An antibody Fv against a Paenibacillaceae DUF1934 protein

The starting design is an antibody Fv whose heavy chain (HC) and light chain (LC) sit against strands and loops of a DUF1934 domain-containing protein from Paenibacillaceae. The structures and binding effects described here, however plausible, are computed and not measured.

Target, possibly one domain of the full protein: MNHKQGVTITLESKQDGESIALTYSGEWFIKENSFYIRYAEQTELGEVRNLLRYEHQMLSHSRKGAVNSEQIYALGIRRSGYYDNKVVKFELDAHTSELLLLHNDEVMMDELPTKLPFTLEWTYDLFVGEQLTGQFSNRLIIQEG

Starting design: VH: QVQLQQSGPGLVKPSGTLSLTCAVSGASIRSDDVLSWVRQSPGRGLEWIGGIFIGLETVYSPSLKSRVTMSVDQPKNQFSLHLTSVTAADTAVYYCARQHPVNVYWGQGTLVTVSS VL: DIQLTQSPSSLSVSVGDRVTITCRASQAINGYIAWYQQKPGKAPKLLLYAVSNLQSGVPSRFSGSGSGTDFTLTISSLQPEDFATYYCQHNGAYPFFGGGTKVEIK

The two are predicted to dock like this:
Amino acid sequence: MNHKQGVTITLESKQDGESIALTYSGEWFIKENSFYIRYAEQTELGEVRNLLRYEHQMLSHSRKGAVNSEQIYALGIRRSGYYDNKVVKFELDAHTSELLLLHNDEVMMDELPTKLPFTLEWTYDLFVGEQLTGQFSNRLIIQEG
Amino acid sequence: QVQLQQSGPGLVKPSGTLSLTCAVSGASIRSDDVLSWVRQSPGRGLEWIGGIFIGLETVYSPSLKSRVTMSVDQPKNQFSLHLTSVTAADTAVYYCARQHPVNVYWGQGTLVTVSS
Amino acid sequence: DIQLTQSPSSLSVSVGDRVTITCRASQAINGYIAWYQQKPGKAPKLLLYAVSNLQSGVPSRFSGSGSGTDFTLTISSLQPEDFATYYCQHNGAYPFFGGGTKVEIK
Repeated sequence: MNHKQGVTITLESKQDGESIALTYSGEWFIKENSFYIRYAEQTELGEVRNLLRYEHQMLSHSRKGAVNSEQIYALGIRRSGYYDNKVVKFELDAHTSELLLLHNDEVMMDELPTKLPFTLEWTYDLFVGEQLTGQFSNRLIIQEG
Repeated sequence: QVQLQQSGPGLVKPSGTLSLTCAVSGASIRSDDVLSWVRQSPGRGLEWIGGIFIGLETVYSPSLKSRVTMSVDQPKNQFSLHLTSVTAADTAVYYCARQHPVNVYWGQGTLVTVSS
Repeated sequence: DIQLTQSPSSLSVSVGDRVTITCRASQAINGYIAWYQQKPGKAPKLLLYAVSNLQSGVPSRFSGSGSGTDFTLTISSLQPEDFATYYCQHNGAYPFFGGGTKVEIK
């Protein structure tokens, strides 16, 4: 079994009709019942290392470096996370309404991808306390590097 | 050198909308910037209105949330404040601010008077 | 949300005095407190962030300390340019300011 593979990662994010697409080089690997996507962002503040972990109806996104943040997207559930840029720190919650794994434009039911390309899509509301502060729809496309 | 230049009307009628714009020069608005508006009533302390965490979310003061909207125009390197249904209690000096981790840059301040 | 109470609301002091200003949070916080200086007709100026970190260009006579609910700004030997109003701010999700402390000449 291939434990890791170089990939091209395209992240498309939509908020309130505005969309942004960013492309990274990174790694994809499978371990037990999870797959992982790992890539580095180069920012004006320094490097930010990203780790995404997907397992049955849950996606976690960890950012470490110039910014530290963690967020969990569990389908149908509101989960707490945080954002910390070393000057400002706060907790925020994500309530995830959609989390889909796709291959050849078809939803993969409770399976992990074994071939590239594949797409991960998720939709969530962000809350700070009781205040809805944002609604997001993300699309992560993983292709051979 | 980073500078923030505010613009917008200094007189607004009751029940109208307060609208201010903050233009950033010397640097581009980027991911992980925090763009905020703060106001200060005459002879009073500082009151945080809201903040845009670029690439993350927009958060408003709970006391103003129903009347406030903030937005960013990244191509024009500007961000804006809109406060609806104003009353005399909204009379204040309004400041914009840009925080890029430890550096905080402020606009010059705009006195907005709500009067008929 | 976290409320900040500053004390005292004002001080009358002389050049050379040691000045201590207190900021109390309504509940324990992780110490992301900032301190600002504001002079009449001017925007606030950041002095300290994350409790005790001096902003670039701020004189070393300014210091910050504290944890939990109680935080302090200290000016070790007041200078003529330090007469101003000082604000604390908790840099959380709702970064409210304290009510301010006016430091004025005796």

Numbering runs sequentially along each chain, and residues without an HC or LC label belong to the target. HC Phe53, Leu56 and Glu57 gather around the target's Phe90. HC Arg30 and Asp32 form salt bridges with Glu44 and Arg63, while HC Pro101 and Val102 rest on Leu45 and Val87. LC Tyr32 hydrogen-bonds to Asp84, LC Asn91 pairs backbone to backbone with Lys89, and LC Tyr94 reaches Val128.

The first trial combines HC F53S and P101R with LC Y32F and Y49W, and the variant looks like a much worse predicted binder than the start. It has no reliable pose, so its contacts are unknown. Serine could hardly replace the HC Phe53 ring against Val88 and Phe90, and phenylalanine lacks the hydroxyl LC Tyr32 offers Asp84, but neither can be singled out.

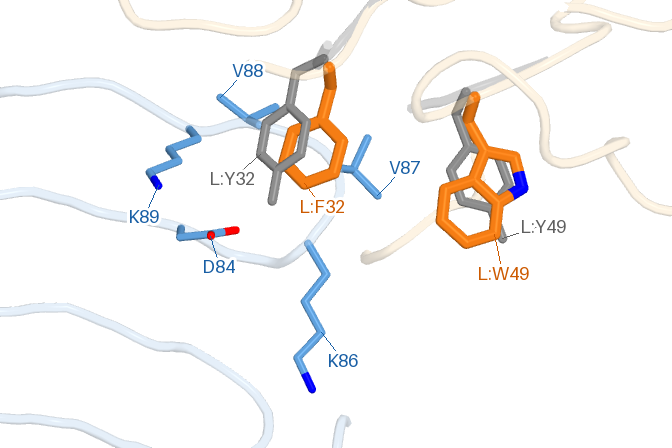
LC Y32F and Y49W near Asp84 and Lys86 to Lys89, overlaid on the earlier pose, with old side chains gray, new ones orange and target residues blue. Here and below, any dashes link polar atoms that lie close in one sampled model; the description keeps to bonds found in a majority of the models.

Trial 2, HC L56F with LC Y32I, G92A and Y94N, is predicted to destabilize the complex greatly. Again the placement is uncertain. The LC gives up the tyrosines that held Asp84 and Val128, and a rigid ring may fit poorly where HC Leu56 lay among Tyr83, Phe90 and Leu92.

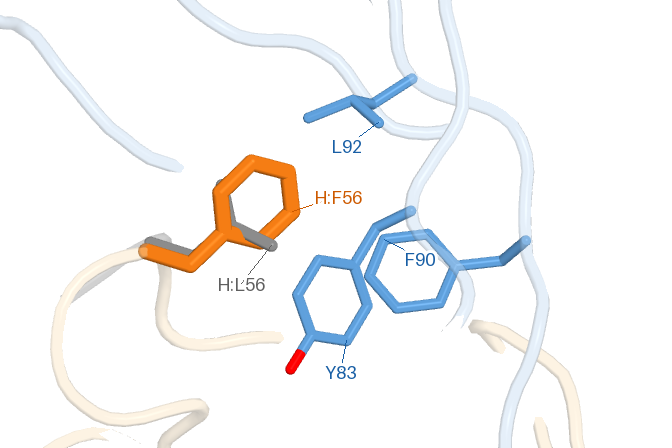
HC L56F beside Tyr83, Phe90 and Leu92, overlaid on the earlier pose.

After HC R30W, D32G and P101V with LC A93R in trial 3, the binder is expected to bind far more loosely. No trustworthy pose emerges. The side chains that paired with Glu44 and Arg63 are gone, and a charged arginine replaces the small alanine against Phe90, so several causes are possible.

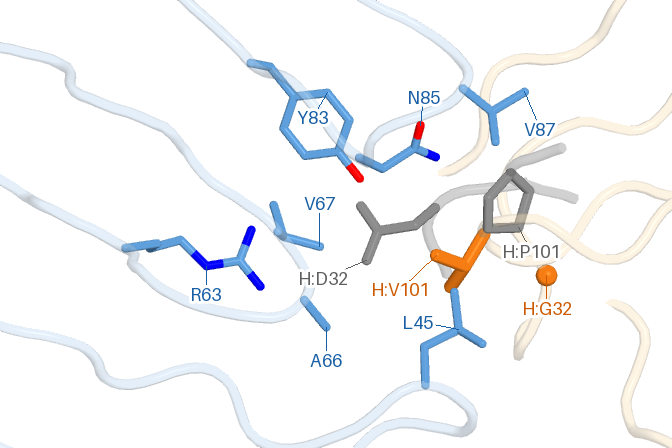
HC P101V and D32G with Leu45, Arg63, Val67 and Tyr83.

With HC D32T and LC N91I in trial 4, predicted binding is poorer. The pose is again unresolved. Threonine cannot reproduce the aspartate's salt bridge to Arg63, and branched isoleucine may crowd the backbone pairing with Lys89.

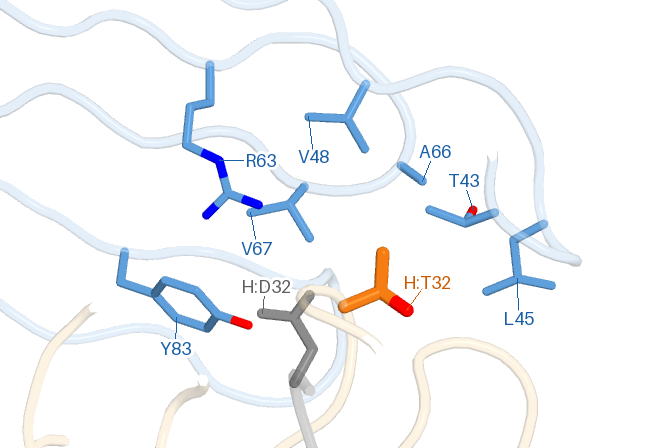
HC D32T with Arg63, Val67 and Tyr83.

Trial 5 brings HC E57L with LC I33V, N91A and Y94R, and this looks like a much better predicted binder. HC Leu57 gives up the glutamate's hydrogen bond to Thr133 but still lies against it and Phe90, plausibly a better match for so nonpolar a surface. LC Ala91 retains the Val88 contact and the Lys89 pairing, which needs no asparagine side chain. LC Arg94 trades Val128 for a hydrogen bond to Gln131, LC Val33 makes no lasting contact, and LC Tyr49 settles onto Val87. The mutations share the credit, and all carry forward as the current lead.

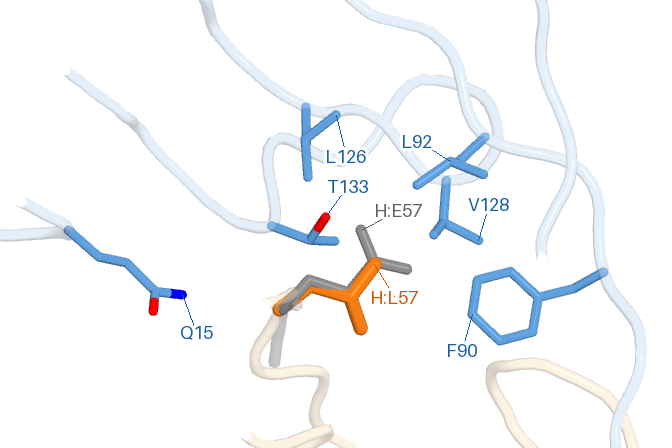
HC E57L with Phe90, Leu92, Leu126, Val128 and Thr133.

In trial 6, HC L57D with LC A91P, A93L and R94E strongly destabilizes the modelled complex. HC Asp57 and LC Leu93 both lose Phe90, and LC Glu94 drops the bond to Gln131. LC Pro91, having no amide hydrogen, loses the Lys89 pairing, and the HC Thr58 backbone bond to Thr133 goes too. Nonpolar packing and backbone pairing seem to suffer together.

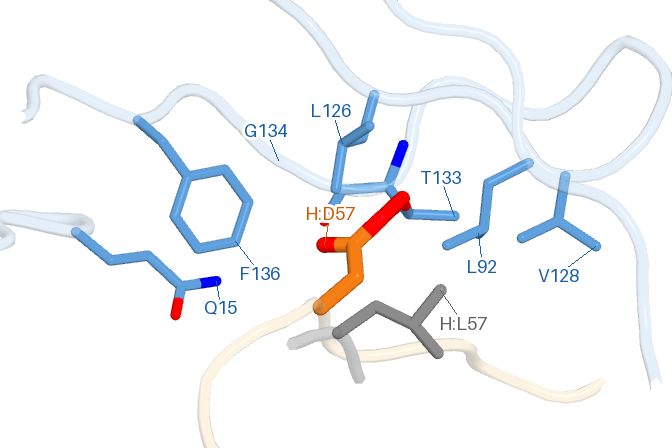
HC L57D with Leu92, Leu126, Val128 and Thr133.

After HC L57V and P101S with LC Y32F and A93I in trial 7, binding is predicted to be looser than the current lead's. The shorter HC Val57 no longer reaches Phe90, and LC Phe32 keeps its packing but loses the Asp84 hydrogen bond. HC Ser101 and LC Ile93 retain their predecessors' partners. HC Gln99 gains Asn85 and Val87, apparently too little to offset these losses and a weaker hold on Thr133.

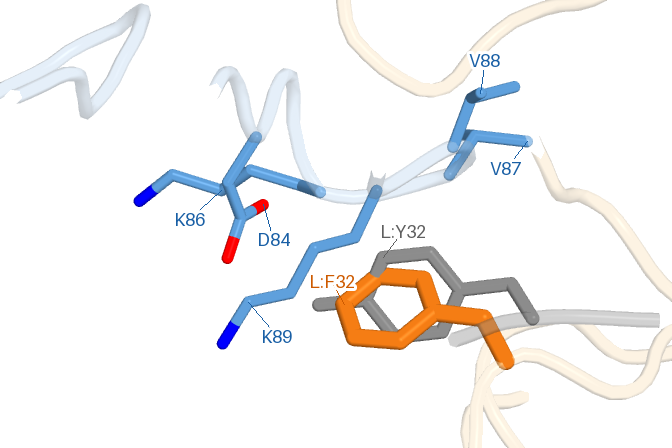
LC Y32F with Asp84 and Lys86 to Lys89.

With HC G55I and LC Y49K in trial 8, binding is expected to be much poorer. LC Lys49 still touches Val87, and HC Ile55 finds no steady partner. Nearby, HC Phe53 loses Val88, HC Leu56 loses Tyr83 and HC Thr58 loses its bond to Thr133. A bulky residue in place of glycine may distort this loop, though a lysine near Lys86 could also contribute.

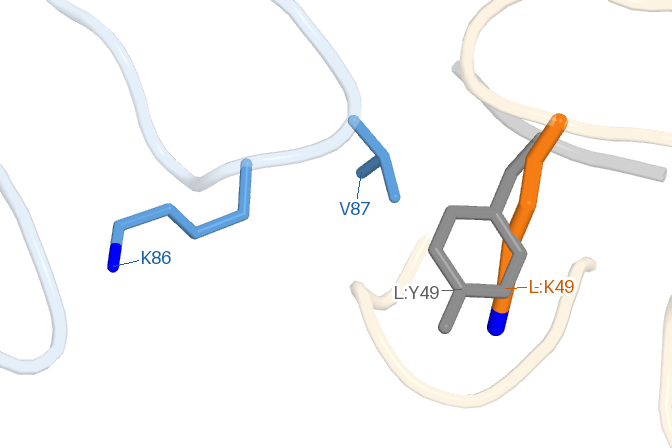
LC Y49K with Lys86 and Val87.

Trial 9, HC F53I with HC P101A, looks neither better nor worse than the current lead in predicted binding. HC Ile53 keeps Tyr83 and Phe90 but releases Val88, while HC Ala101 still meets Leu45. Hydrogen bonds appear from HC Asp32 to Tyr83 and from HC Gln99 to Asn85. These nonpolar replacements seem tolerated, perhaps with compensation, but are not retained.

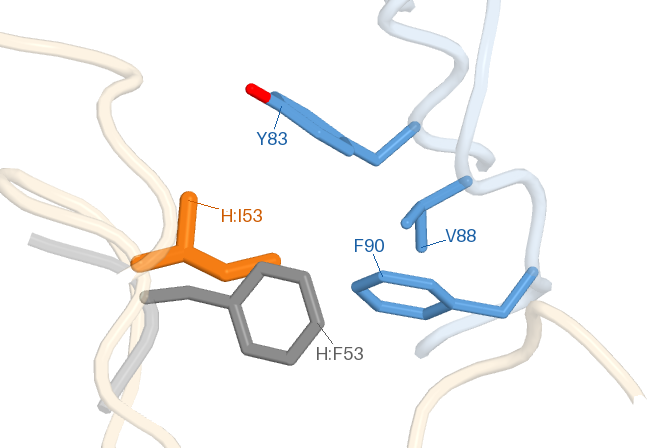
HC F53I with Tyr83, Val88 and Phe90.

In trial 10, HC D32W, V34L and G55S with LC Y32E are predicted to destabilize the complex severely. HC Trp32 spreads over Thr43, Leu45, Val67 and Tyr83 and removes a like charge near Glu41, but forfeits the Arg63 salt bridge. LC Glu32 keeps only Lys89 from the tyrosine's broad footprint. HC Leu34 and Ser55 offer little contact, and HC His100 loses its bond to Glu44. The added bulk apparently cannot repay those losses.

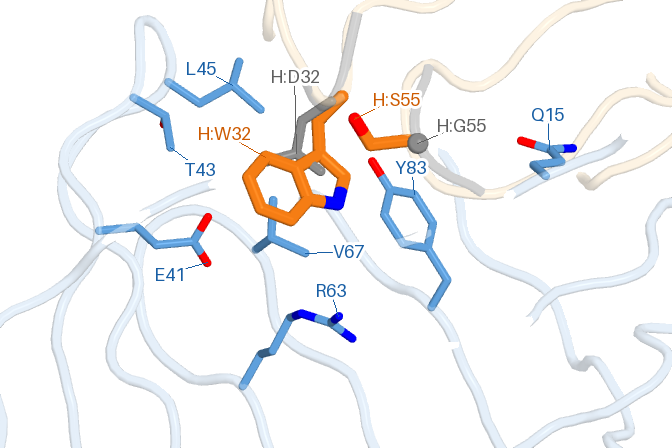
HC D32W and G55S with Gln15, Glu41, Leu45, Arg63, Val67 and Tyr83.

After HC S31N, P101Y and N103Q with LC G31N in trial 11, the binder is expected to bind tighter. Where proline met only Leu45, HC Tyr101 also covers Thr43, Ala66 and Val67. HC Asn31 just grazes Ile20 and Leu22, and the other new side chains make no steady contact. HC Asp32 bonds to Tyr83, and HC Gln99 engages Asn85 and Val87. The ring's reach is the likeliest explanation, though it is not tested alone, and the whole set enters the current lead.

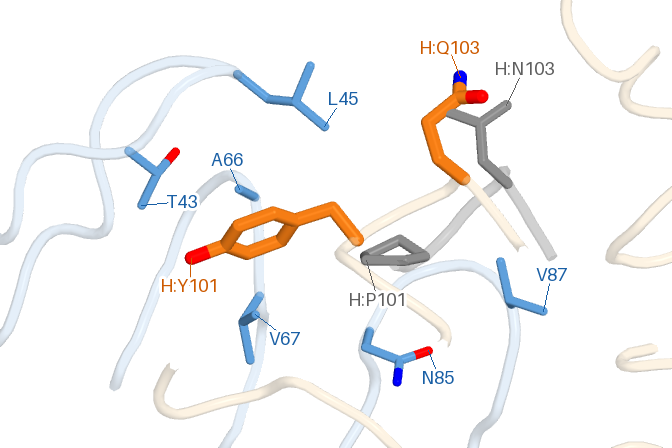
HC P101Y and N103Q with Thr43, Leu45, Ala66, Val67, Asn85 and Val87.

With HC R30K and LC R94P in trial 12, predicted binding is better. The mutated residues' contacts do not explain this, since the salt bridge to Glu44 and the side-chain bond to Gln131 both vanish. Elsewhere, HC Leu57 gains Val128 and the HC Tyr60 backbone bonds to Gln131, while HC Val59 leaves Thr133 and LC Ala93 leaves Val128. The interface may simply settle more favorably. Both mutations join the current lead.

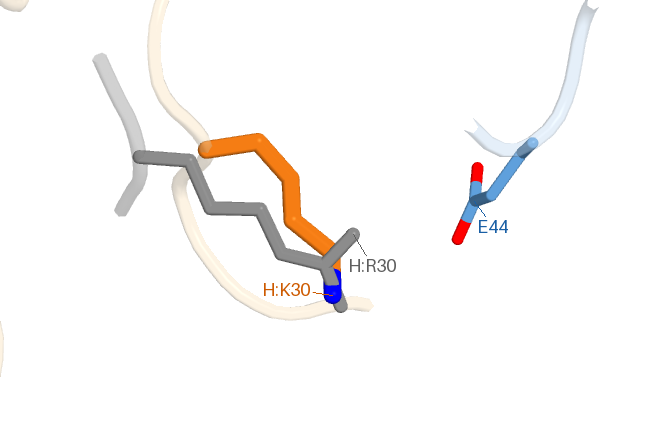
HC R30K beside Glu44.

The variant in trial 13, HC L57W with LC Y49F, looks like a worse predicted binder. HC Trp57 keeps Phe90 and Leu126 but turns from Val128 and Thr133 toward Tyr83 and Leu92. HC Leu56 loses Leu92, HC Phe53 loses Val88 and HC Asp32 loses its Tyr83 bond, suggesting that the indole crowds its neighbors. LC Phe49 holds Val87 and adds Lys86, and HC Thr58 gains a bond to Thr133, without a net benefit.

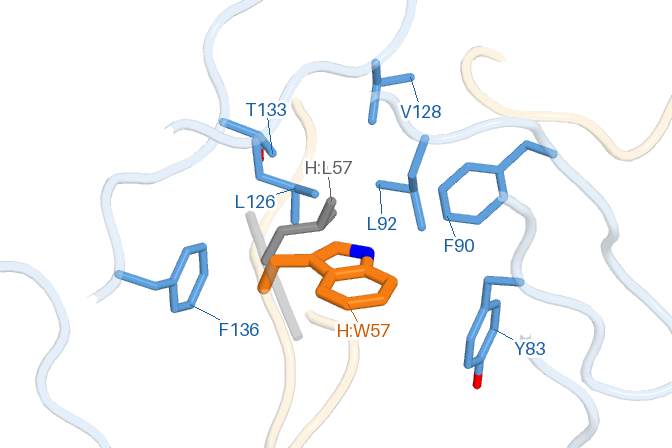
HC L57W with Tyr83, Phe90, Leu92, Leu126, Val128 and Thr133.

In trial 14, HC T58R with LC G92P destabilizes the modelled complex. HC Arg58 forms a new salt bridge to Glu18, and LC Pro92 stays as peripheral as the glycine. However, HC Leu57 and Val59 both come off Val128, and an ion pair at the edge may be worth less than that packing.

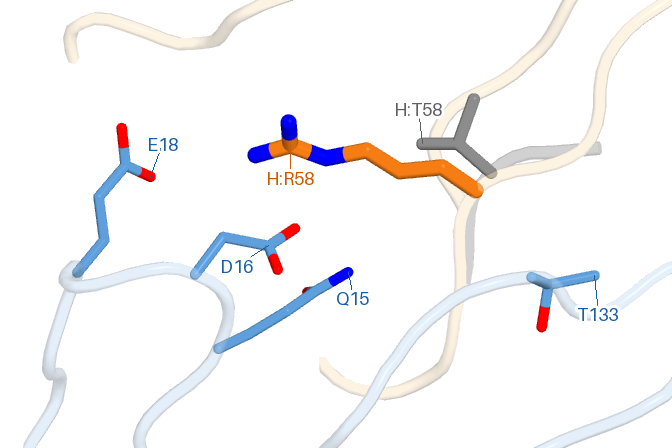
HC T58R with Gln15, Asp16, Glu18 and Thr133.

After HC Y60D with LC Y49G, A50K and A91P in trial 15, the binder is predicted to bind much more loosely. HC Asp60 loses the backbone bond to Gln131, LC Gly49 abandons Val87, and LC Pro91 again breaks the Lys89 pairing. HC Leu57 and Val59 also leave Val128. New contacts from LC Lys50 to Lys86 and LC Asn30 to the Lys89 backbone seem small compensation.

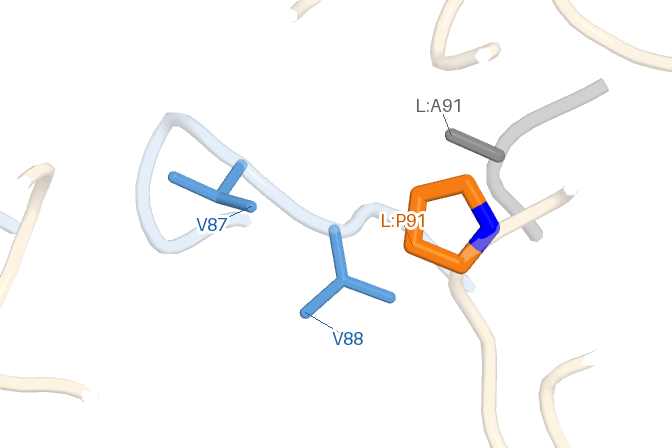
LC A91P with Val87 and Val88.

The best design overall is the one from trial 12, with a confidently modelled interface and far better predicted binding than the start. It carries HC R30K, S31N, E57L, P101Y and N103Q, with LC G31N, I33V, N91A and Y94P.

Final design: VH: QVQLQQSGPGLVKPSGTLSLTCAVSGASIKNDDVLSWVRQSPGRGLEWIGGIFIGLLTVYSPSLKSRVTMSVDQPKNQFSLHLTSVTAADTAVYYCARQHYVQVYWGQGTLVTVSS VL: DIQLTQSPSSLSVSVGDRVTITCRASQAINNYVAWYQQKPGKAPKLLLYAVSNLQSGVPSRFSGSGSGTDFTLTISSLQPEDFATYYCQHAGAPPFFGGGTKVEIK

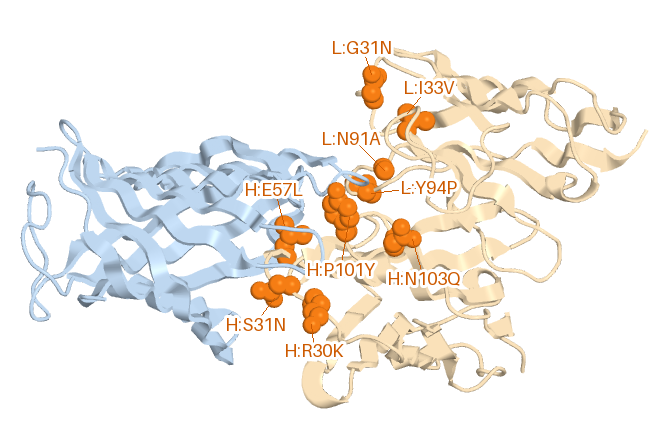
The final complex, with the target pale blue, the binder pale orange and side chains that differ from the start as orange spheres.

Because the mutations come in groups, individual preferences remain inferences. The predictions favor nonpolar cover over Tyr83, Phe90, Leu92, Leu126 and Val128, supplied by phenylalanine or isoleucine at HC 53, leucines at HC 56 and 57, and valine at HC 59. Leucine seems the best fit at HC 57, where variants with acidic, shorter or much larger residues all fare worse. They also favor tyrosine at HC 101 against Leu45 and Ala66, tyrosine at LC 49 against Val87, and small alanines at LC 91 and 93.

The favored polar anchors are HC Asp32 to Arg63, the LC Tyr32 hydroxyl to Asp84, and backbone bonds from LC 91 to Lys89 and HC 60 to Gln131. The predictions argue against proline at LC 91, replacing HC Gly55, and trading central packing for a peripheral salt bridge.